# Designing a minibinder for a Nocardiaceae cold shock domain protein

The binder covers an exposed strand, a short helical patch and neighboring loops on its target, a cold shock domain-containing protein from Nocardiaceae. All structures and binding effects described here are computed predictions, not measurements.

Target sequence: MTVGVVRSWYGEEGWGVIDSAETPGGCWVHFSHLWAGAMPKAAPGQSLAVRTSGTRQLRVGETVDFDWEAVTQDGFAFRATDVRPDGEPPRWEIVESTGGYASFVDINFDESQ

Starting binder, 82 residues: SNYPFPEEFQEELKEEIKEEFKKDPIVPVVLVDKNGEVIIVVLDLKEETVDIFINGGVSDELIDLADLVVELFEKIIREARQ

Structure prediction before any mutation:
């Protein structure tokens, strides 16, 4: 991965530019290539309800680690393929956890009988 | 084994979800693997939230598909903001 600094971020459109010595002229980045945090896994016999809200963002001036390819996008000679902001908080909020079965799944099973 | 999600499949899924949002701002997506394990992804376009219901034992492939659904939803949110 290359170390870069976010030059610009257009949050409504979900794209921006990363500056690095390895990507002269700037590297285009789309929100879909931002690391999203791992979705929590339920342990055997456990059920989870998790929530996320809003959209992924970068902050101008933020240091990131990123992978890139030499592909022209919107006038930039480089496009990011994976971007990992340092110190980003967990994206997923656990809103319910049960051991043995989920209340929502039980409702479905009752109707299938 | 994991299958890559072809770009054509991703676009078709995104368009299907967009069509469902024309009917209701809340779209439940039920994901089922070959073993019958289920992830339910509830997309709320009005609140811009995702609720996911996960039981233990779901395959990594199913988790990857749920992640794709969330990513496609984020694209749909941004398109709707224009």

The binder's third strand pairs with the target strand through backbone hydrogen bonds, while its second helix lies against the helical patch and loops. Each variant is made from, and compared with, the running best, initially the starting binder.

## The paired strands

Problem: Binder Ile54, in the third strand, touches target Met39 and pairs backbones with target Leu48. What does I54L do?

Solution: It is favored by the calculation and becomes the running best. Leucine keeps the pairing and rests against target Leu48 instead of Met39, while binder Asn55 loses its hydrogen bond to target Ser47. The different branching may fit better in this particular background.

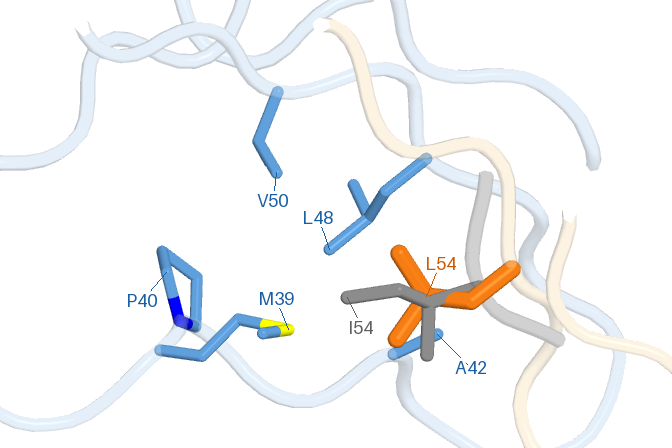
I54L, with the old side chain gray, the new one orange, and target residues including Met39 and Leu48 blue. Each close-up shows one of several predicted models, with close polar atoms joined by dashes; the text follows the consensus of the predictions, so the two can differ.

Problem: On the same strand, binder Val50 meets target Thr52 through both backbone and side chain. How does V50A fare?

Solution: The calculation strongly favors it, and it is carried forward. Alanine keeps only the backbone bond, but binder Asn55 regains target Ser47, binder Asp67 forms a salt bridge with target Arg91, and binder Glu71 reaches target Phe31. A smaller side chain probably lets the surfaces settle together.

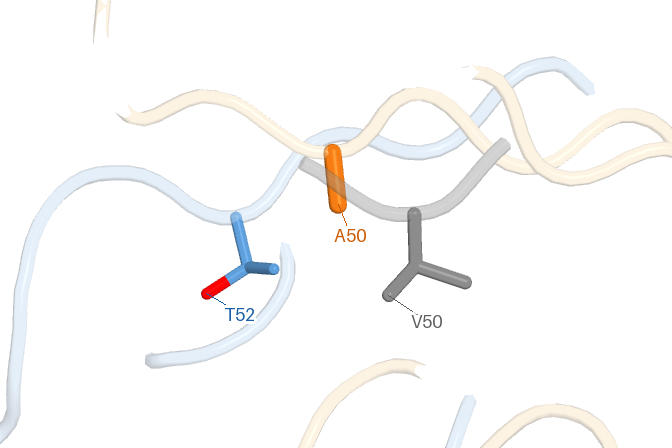
V50A beside target Thr52.

## The second helix and the adjacent strand

Problem: Binder Arg78, in the second helix, hydrogen-bonds to the target backbone at Gly11 and Arg56 and lies against target Gly14, Phe31 and Thr55. What follows from R78K?

Solution: This edit is strongly disfavored. Lysine keeps most contacts and adds a hydrogen bond to target Thr55, but loses the Arg56 bond, and binder Arg81 leaves Thr55. Positive charge alone seems insufficient to preserve this network.

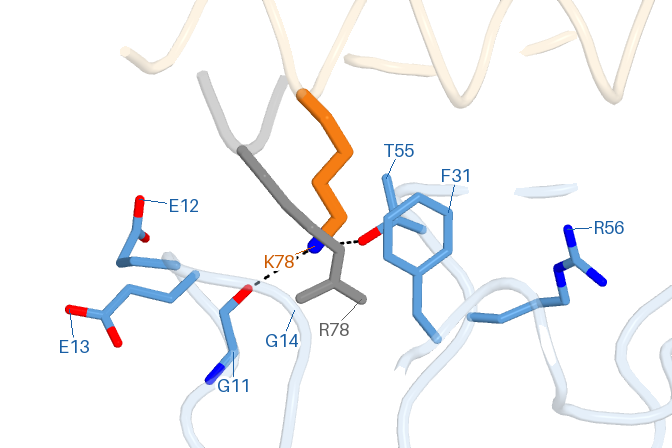
R78K among target Gly11, Phe31, Thr55 and Arg56.

Problem: Binder Glu48, in the strand, pairs backbones with target Gly54, and binder Asp60, in the helix, forms a salt bridge with target Lys41. How does E48K/D60N compare?

Solution: The pair is heavily disfavored by the calculation, which finds no reliable binding arrangement. Losing two negative charges near a basic surface may be responsible, but neither edit is tested alone.

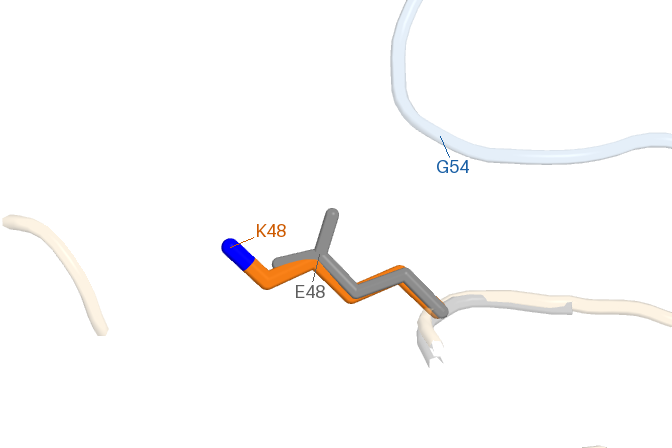
E48K near target Gly54, with the variant laid onto the earlier design's pose.

Problem: In the strand, binder Asp51 makes a salt bridge with target Arg51. What happens with D51W?

Solution: The calculation disfavors it. Tryptophan lies against target Arg51 and Val95, but the added packing apparently does not repay the lost charge pair.

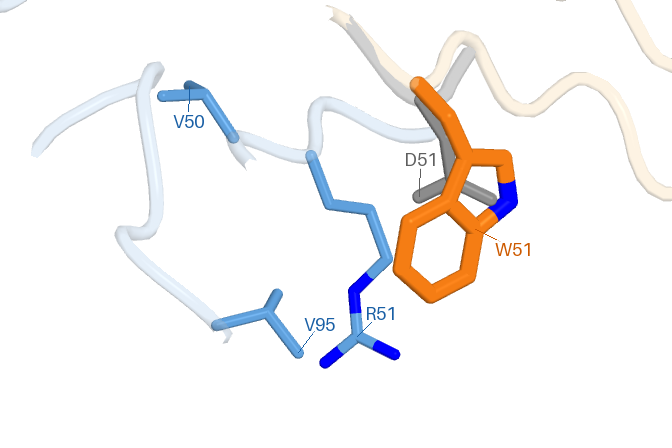
D51W with target Val50, Arg51 and Val95.

Problem: Two positions from that salt bridge, binder Phe53 touches target Ala49. What is the effect of D51E/F53Y?

Solution: The variant is strongly disfavored. Glutamate keeps the bridge and tyrosine adds contact with target Ser97, yet binder Asp67, Arg81 and Gln82 lose contacts. The larger side chains may shift the binder, though their separate roles are unknown.

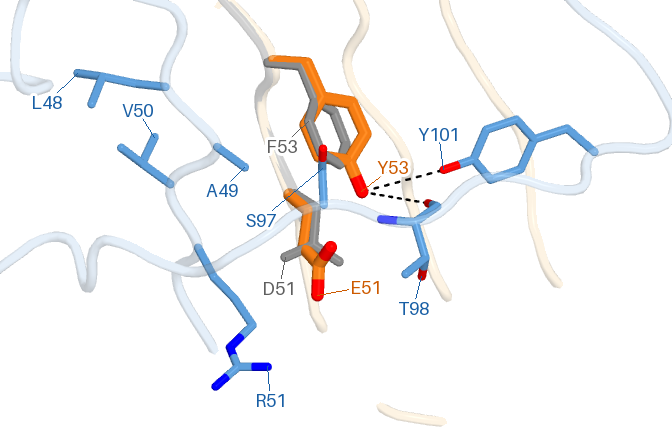
D51E/F53Y near target Ala49, Arg51 and Ser97, with the old binder laid onto the new pose.

Problem: Binder Arg78 spans the target loops bearing Gly11 and Arg56. How does R78A rank?

Solution: It is sharply disfavored, and the complex cannot be modelled with confidence. Alanine has no side-chain hydrogen bonds to offer, and presumably nothing else in this variant compensates.

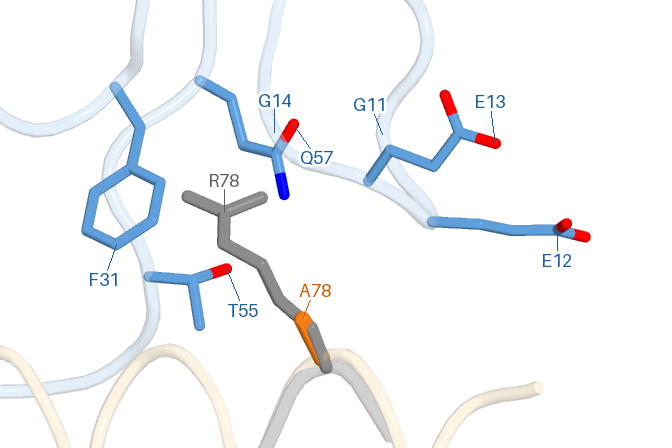
R78A near target Gly11, Phe31 and Thr55, overlaid on the earlier design's pose.

Problem: Binder Thr49, in the strand, only grazes target Arg51, Thr52 and Ser53. What comes of T49D?

Solution: The calculation disfavors it by a wide margin. Aspartate hydrogen-bonds to target Ser53, while binder Arg81 loses its hold on target Thr55. The local contacts do not explain so large an effect.

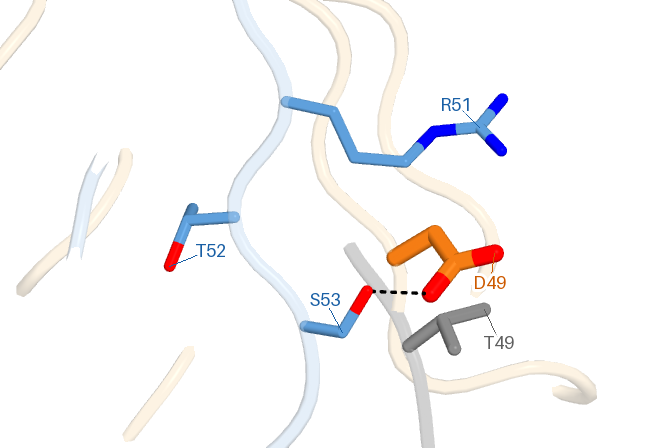
T49D opposite target Arg51, Thr52 and Ser53.

Problem: In the helix, binder Glu74 nestles against target Phe31, Thr55 and Arg56, making a salt bridge to that arginine and a hydrogen bond to its backbone. What does E74L do?

Solution: Leucine is strongly disfavored, leaving the binder's placement uncertain. A nonpolar side chain can make neither polar link, which is the likely cost.

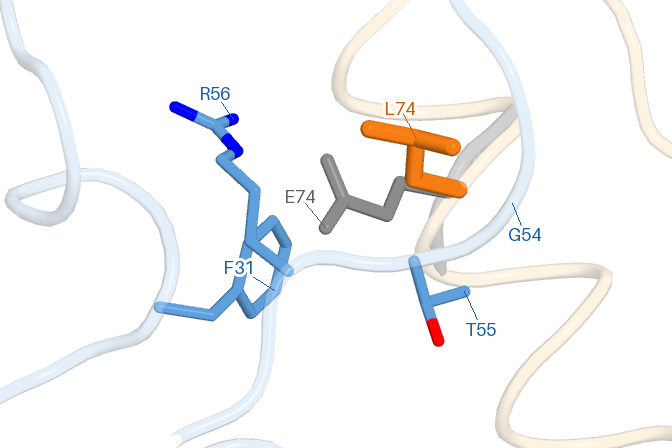
E74L by target Phe31, Thr55 and Arg56, overlaid on the earlier design's pose.

Problem: E74R puts a long, basic side chain where binder Glu74 meets target Arg56. How does it fare?

Solution: The calculation heavily disfavors it and yields no trustworthy complex. The reversed charge plausibly repels target Arg56 and nearby Arg91.

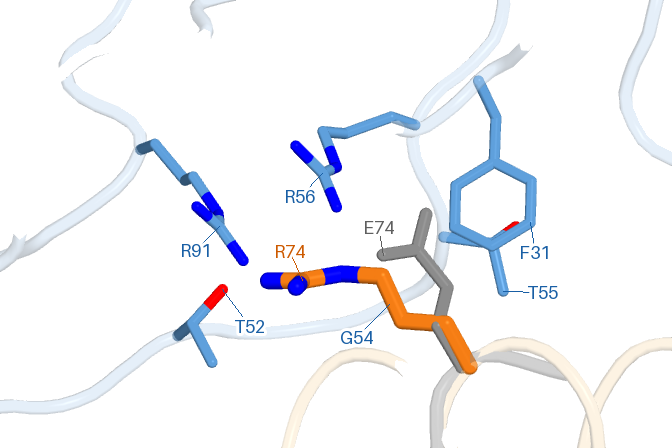
E74R near target Arg56 and Arg91, overlaid on the earlier design's pose.

## Around target Met39 and Phe31

Problem: Binder Leu54 pairs with and leans on target Leu48. What does the reversal L54I do with binder Ala50 now present?

Solution: The calculation is essentially indifferent, so the running best keeps leucine. Isoleucine retains the backbone bond and returns to target Met39. Leucine's earlier advantage appears to depend on the rest of the binder.

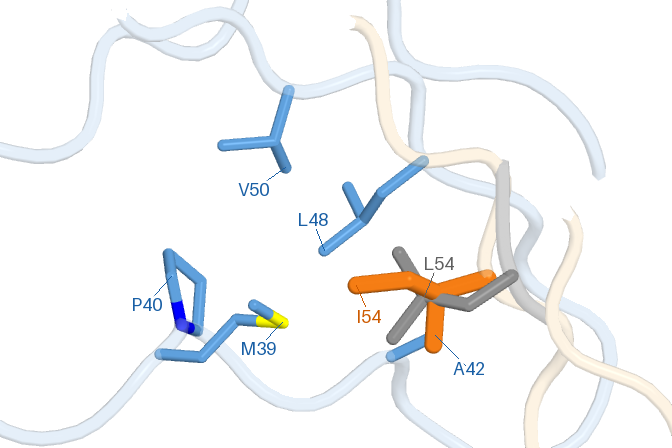
L54I with target Met39, Leu48 and Val50.

Problem: Binder Glu74 touches the ring of target Phe31 as well as bonding to target Arg56. How does E74F compare?

Solution: It is strongly disfavored, with no dependable docking. Together with the leucine and arginine variants, this suggests that the site needs the acidic group more than bulk.

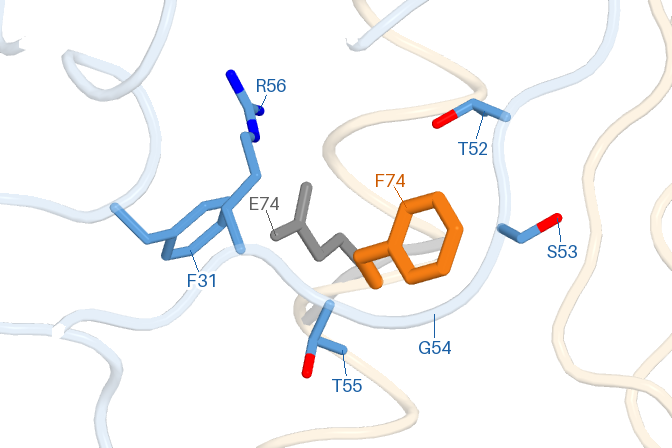
E74F beside target Phe31, Thr55 and Arg56, overlaid on the earlier design's pose.

Problem: In the strand, binder Ile52 contacts target Met39 and Trp92 and pairs backbones with target Val50. What results from I52F?

Solution: The calculation sharply disfavors it. The ring keeps those contacts and adds packing against Val50, while target Arg91 switches its salt bridge from binder Asp67 to Glu74. The extra volume may displace the neighboring helix.

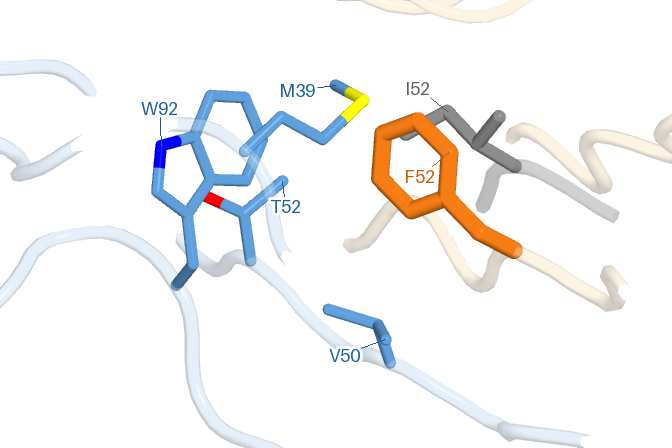
I52F among target Met39, Val50 and Trp92.

## The helix face and the strand ends

Problem: On the helix, binder Glu71 touches target Phe31 and Ser32, and binder Ile77 touches target Thr55. What is predicted for E71K/I77E?

Solution: This combination is heavily disfavored, and no convincing bound structure emerges. Lysine might repel target Arg56, or glutamate might spoil a nonpolar contact; the variant cannot distinguish the two.

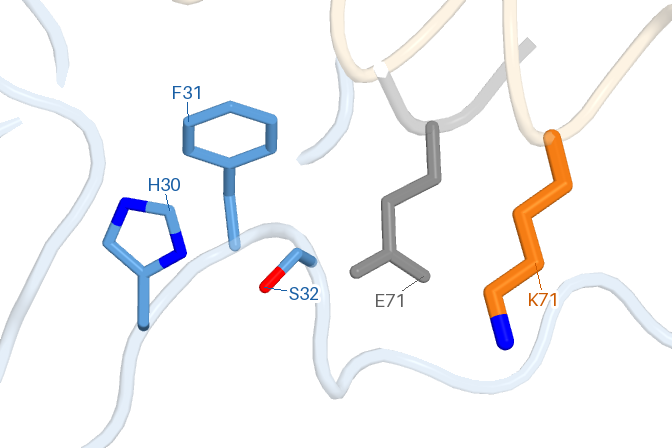
E71K with target His30, Phe31 and Ser32.

Problem: At opposite ends of the strand, binder Glu48 pairs with target Gly54 and binder Asn55 hydrogen-bonds to target Ser47. How does E48H/N55E rank?

Solution: It is strongly disfavored by the calculation. Both links survive, although binder Glu71 and Arg81 lose packing. These changes do not clearly explain the drop or assign it to either edit.

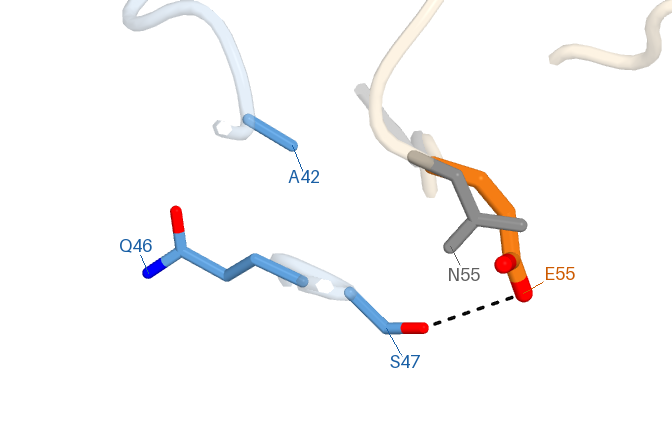
N55E near target Ala42, Gln46 and Ser47, with the old binder laid onto the new pose.

Problem: Binder Lys75 and Arg78 both touch target Phe31 from the helix, and the arginine also bonds to two target loops. What does K75Y/R78T do?

Solution: The calculation favors the pair, making it the running best. Tyrosine lies against target His30 and Phe31 and hydrogen-bonds to target Ser32, while threonine keeps only the Phe31 contact. The new aromatic contacts may offset the lost arginine bonds, but neither edit can be credited separately.

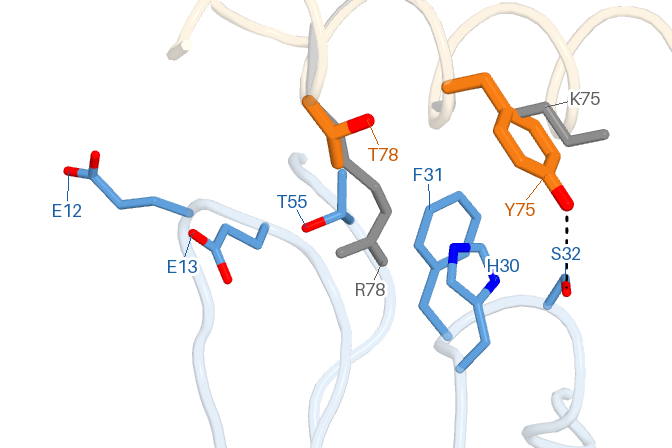
K75Y/R78T by target His30, Phe31 and Ser32, with the old binder laid onto the new pose.

## The whole interface

The best design overall carries V50A/I54L/K75Y/R78T. It is strongly favored over the start, and its interface is predicted with confidence.

Final binder: SNYPFPEEFQEELKEEIKEEFKKDPIVPVVLVDKNGEVIIVVLDLKEETADIFLNGGVSDELIDLADLVVELFEYIITEARQ

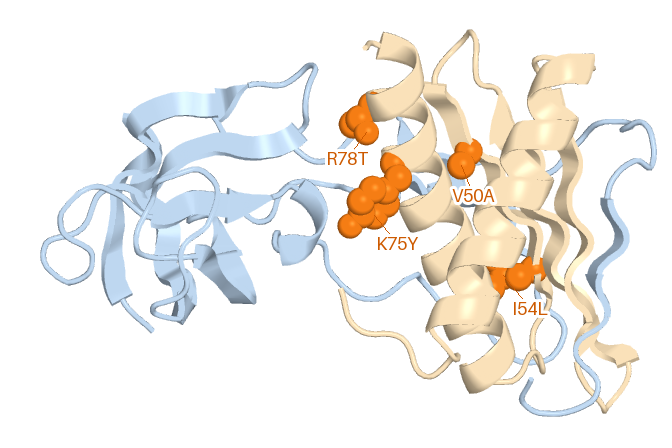
The final complex, with the target pale blue, the binder pale orange, and side chains that differ from the start as orange spheres.

In this model, binder Pro28, Val30 and Val32 also pair with the target backbone from Val105 to Phe109, a region no variant probes.

The predictions favor a third strand that pairs along target Gln46 to Gly54 without added bulk: small alanine at binder position 50, aspartate at 51 facing target Arg51, isoleucine rather than phenylalanine at 52, and leucine or isoleucine at 54. On the binder helix, they favor acidic Glu74 against target Arg56, and Tyr75 together with Thr78 around target Phe31. Without that tyrosine, arginine at 78 is much preferred to lysine or alanine.

The predictions argue against aspartate at binder position 49, tryptophan at 51, and nonpolar or basic side chains at 74. They also support keeping binder Glu48, Phe53, Asn55, Asp60, Glu71 and Ile77, though that evidence comes only from paired edits.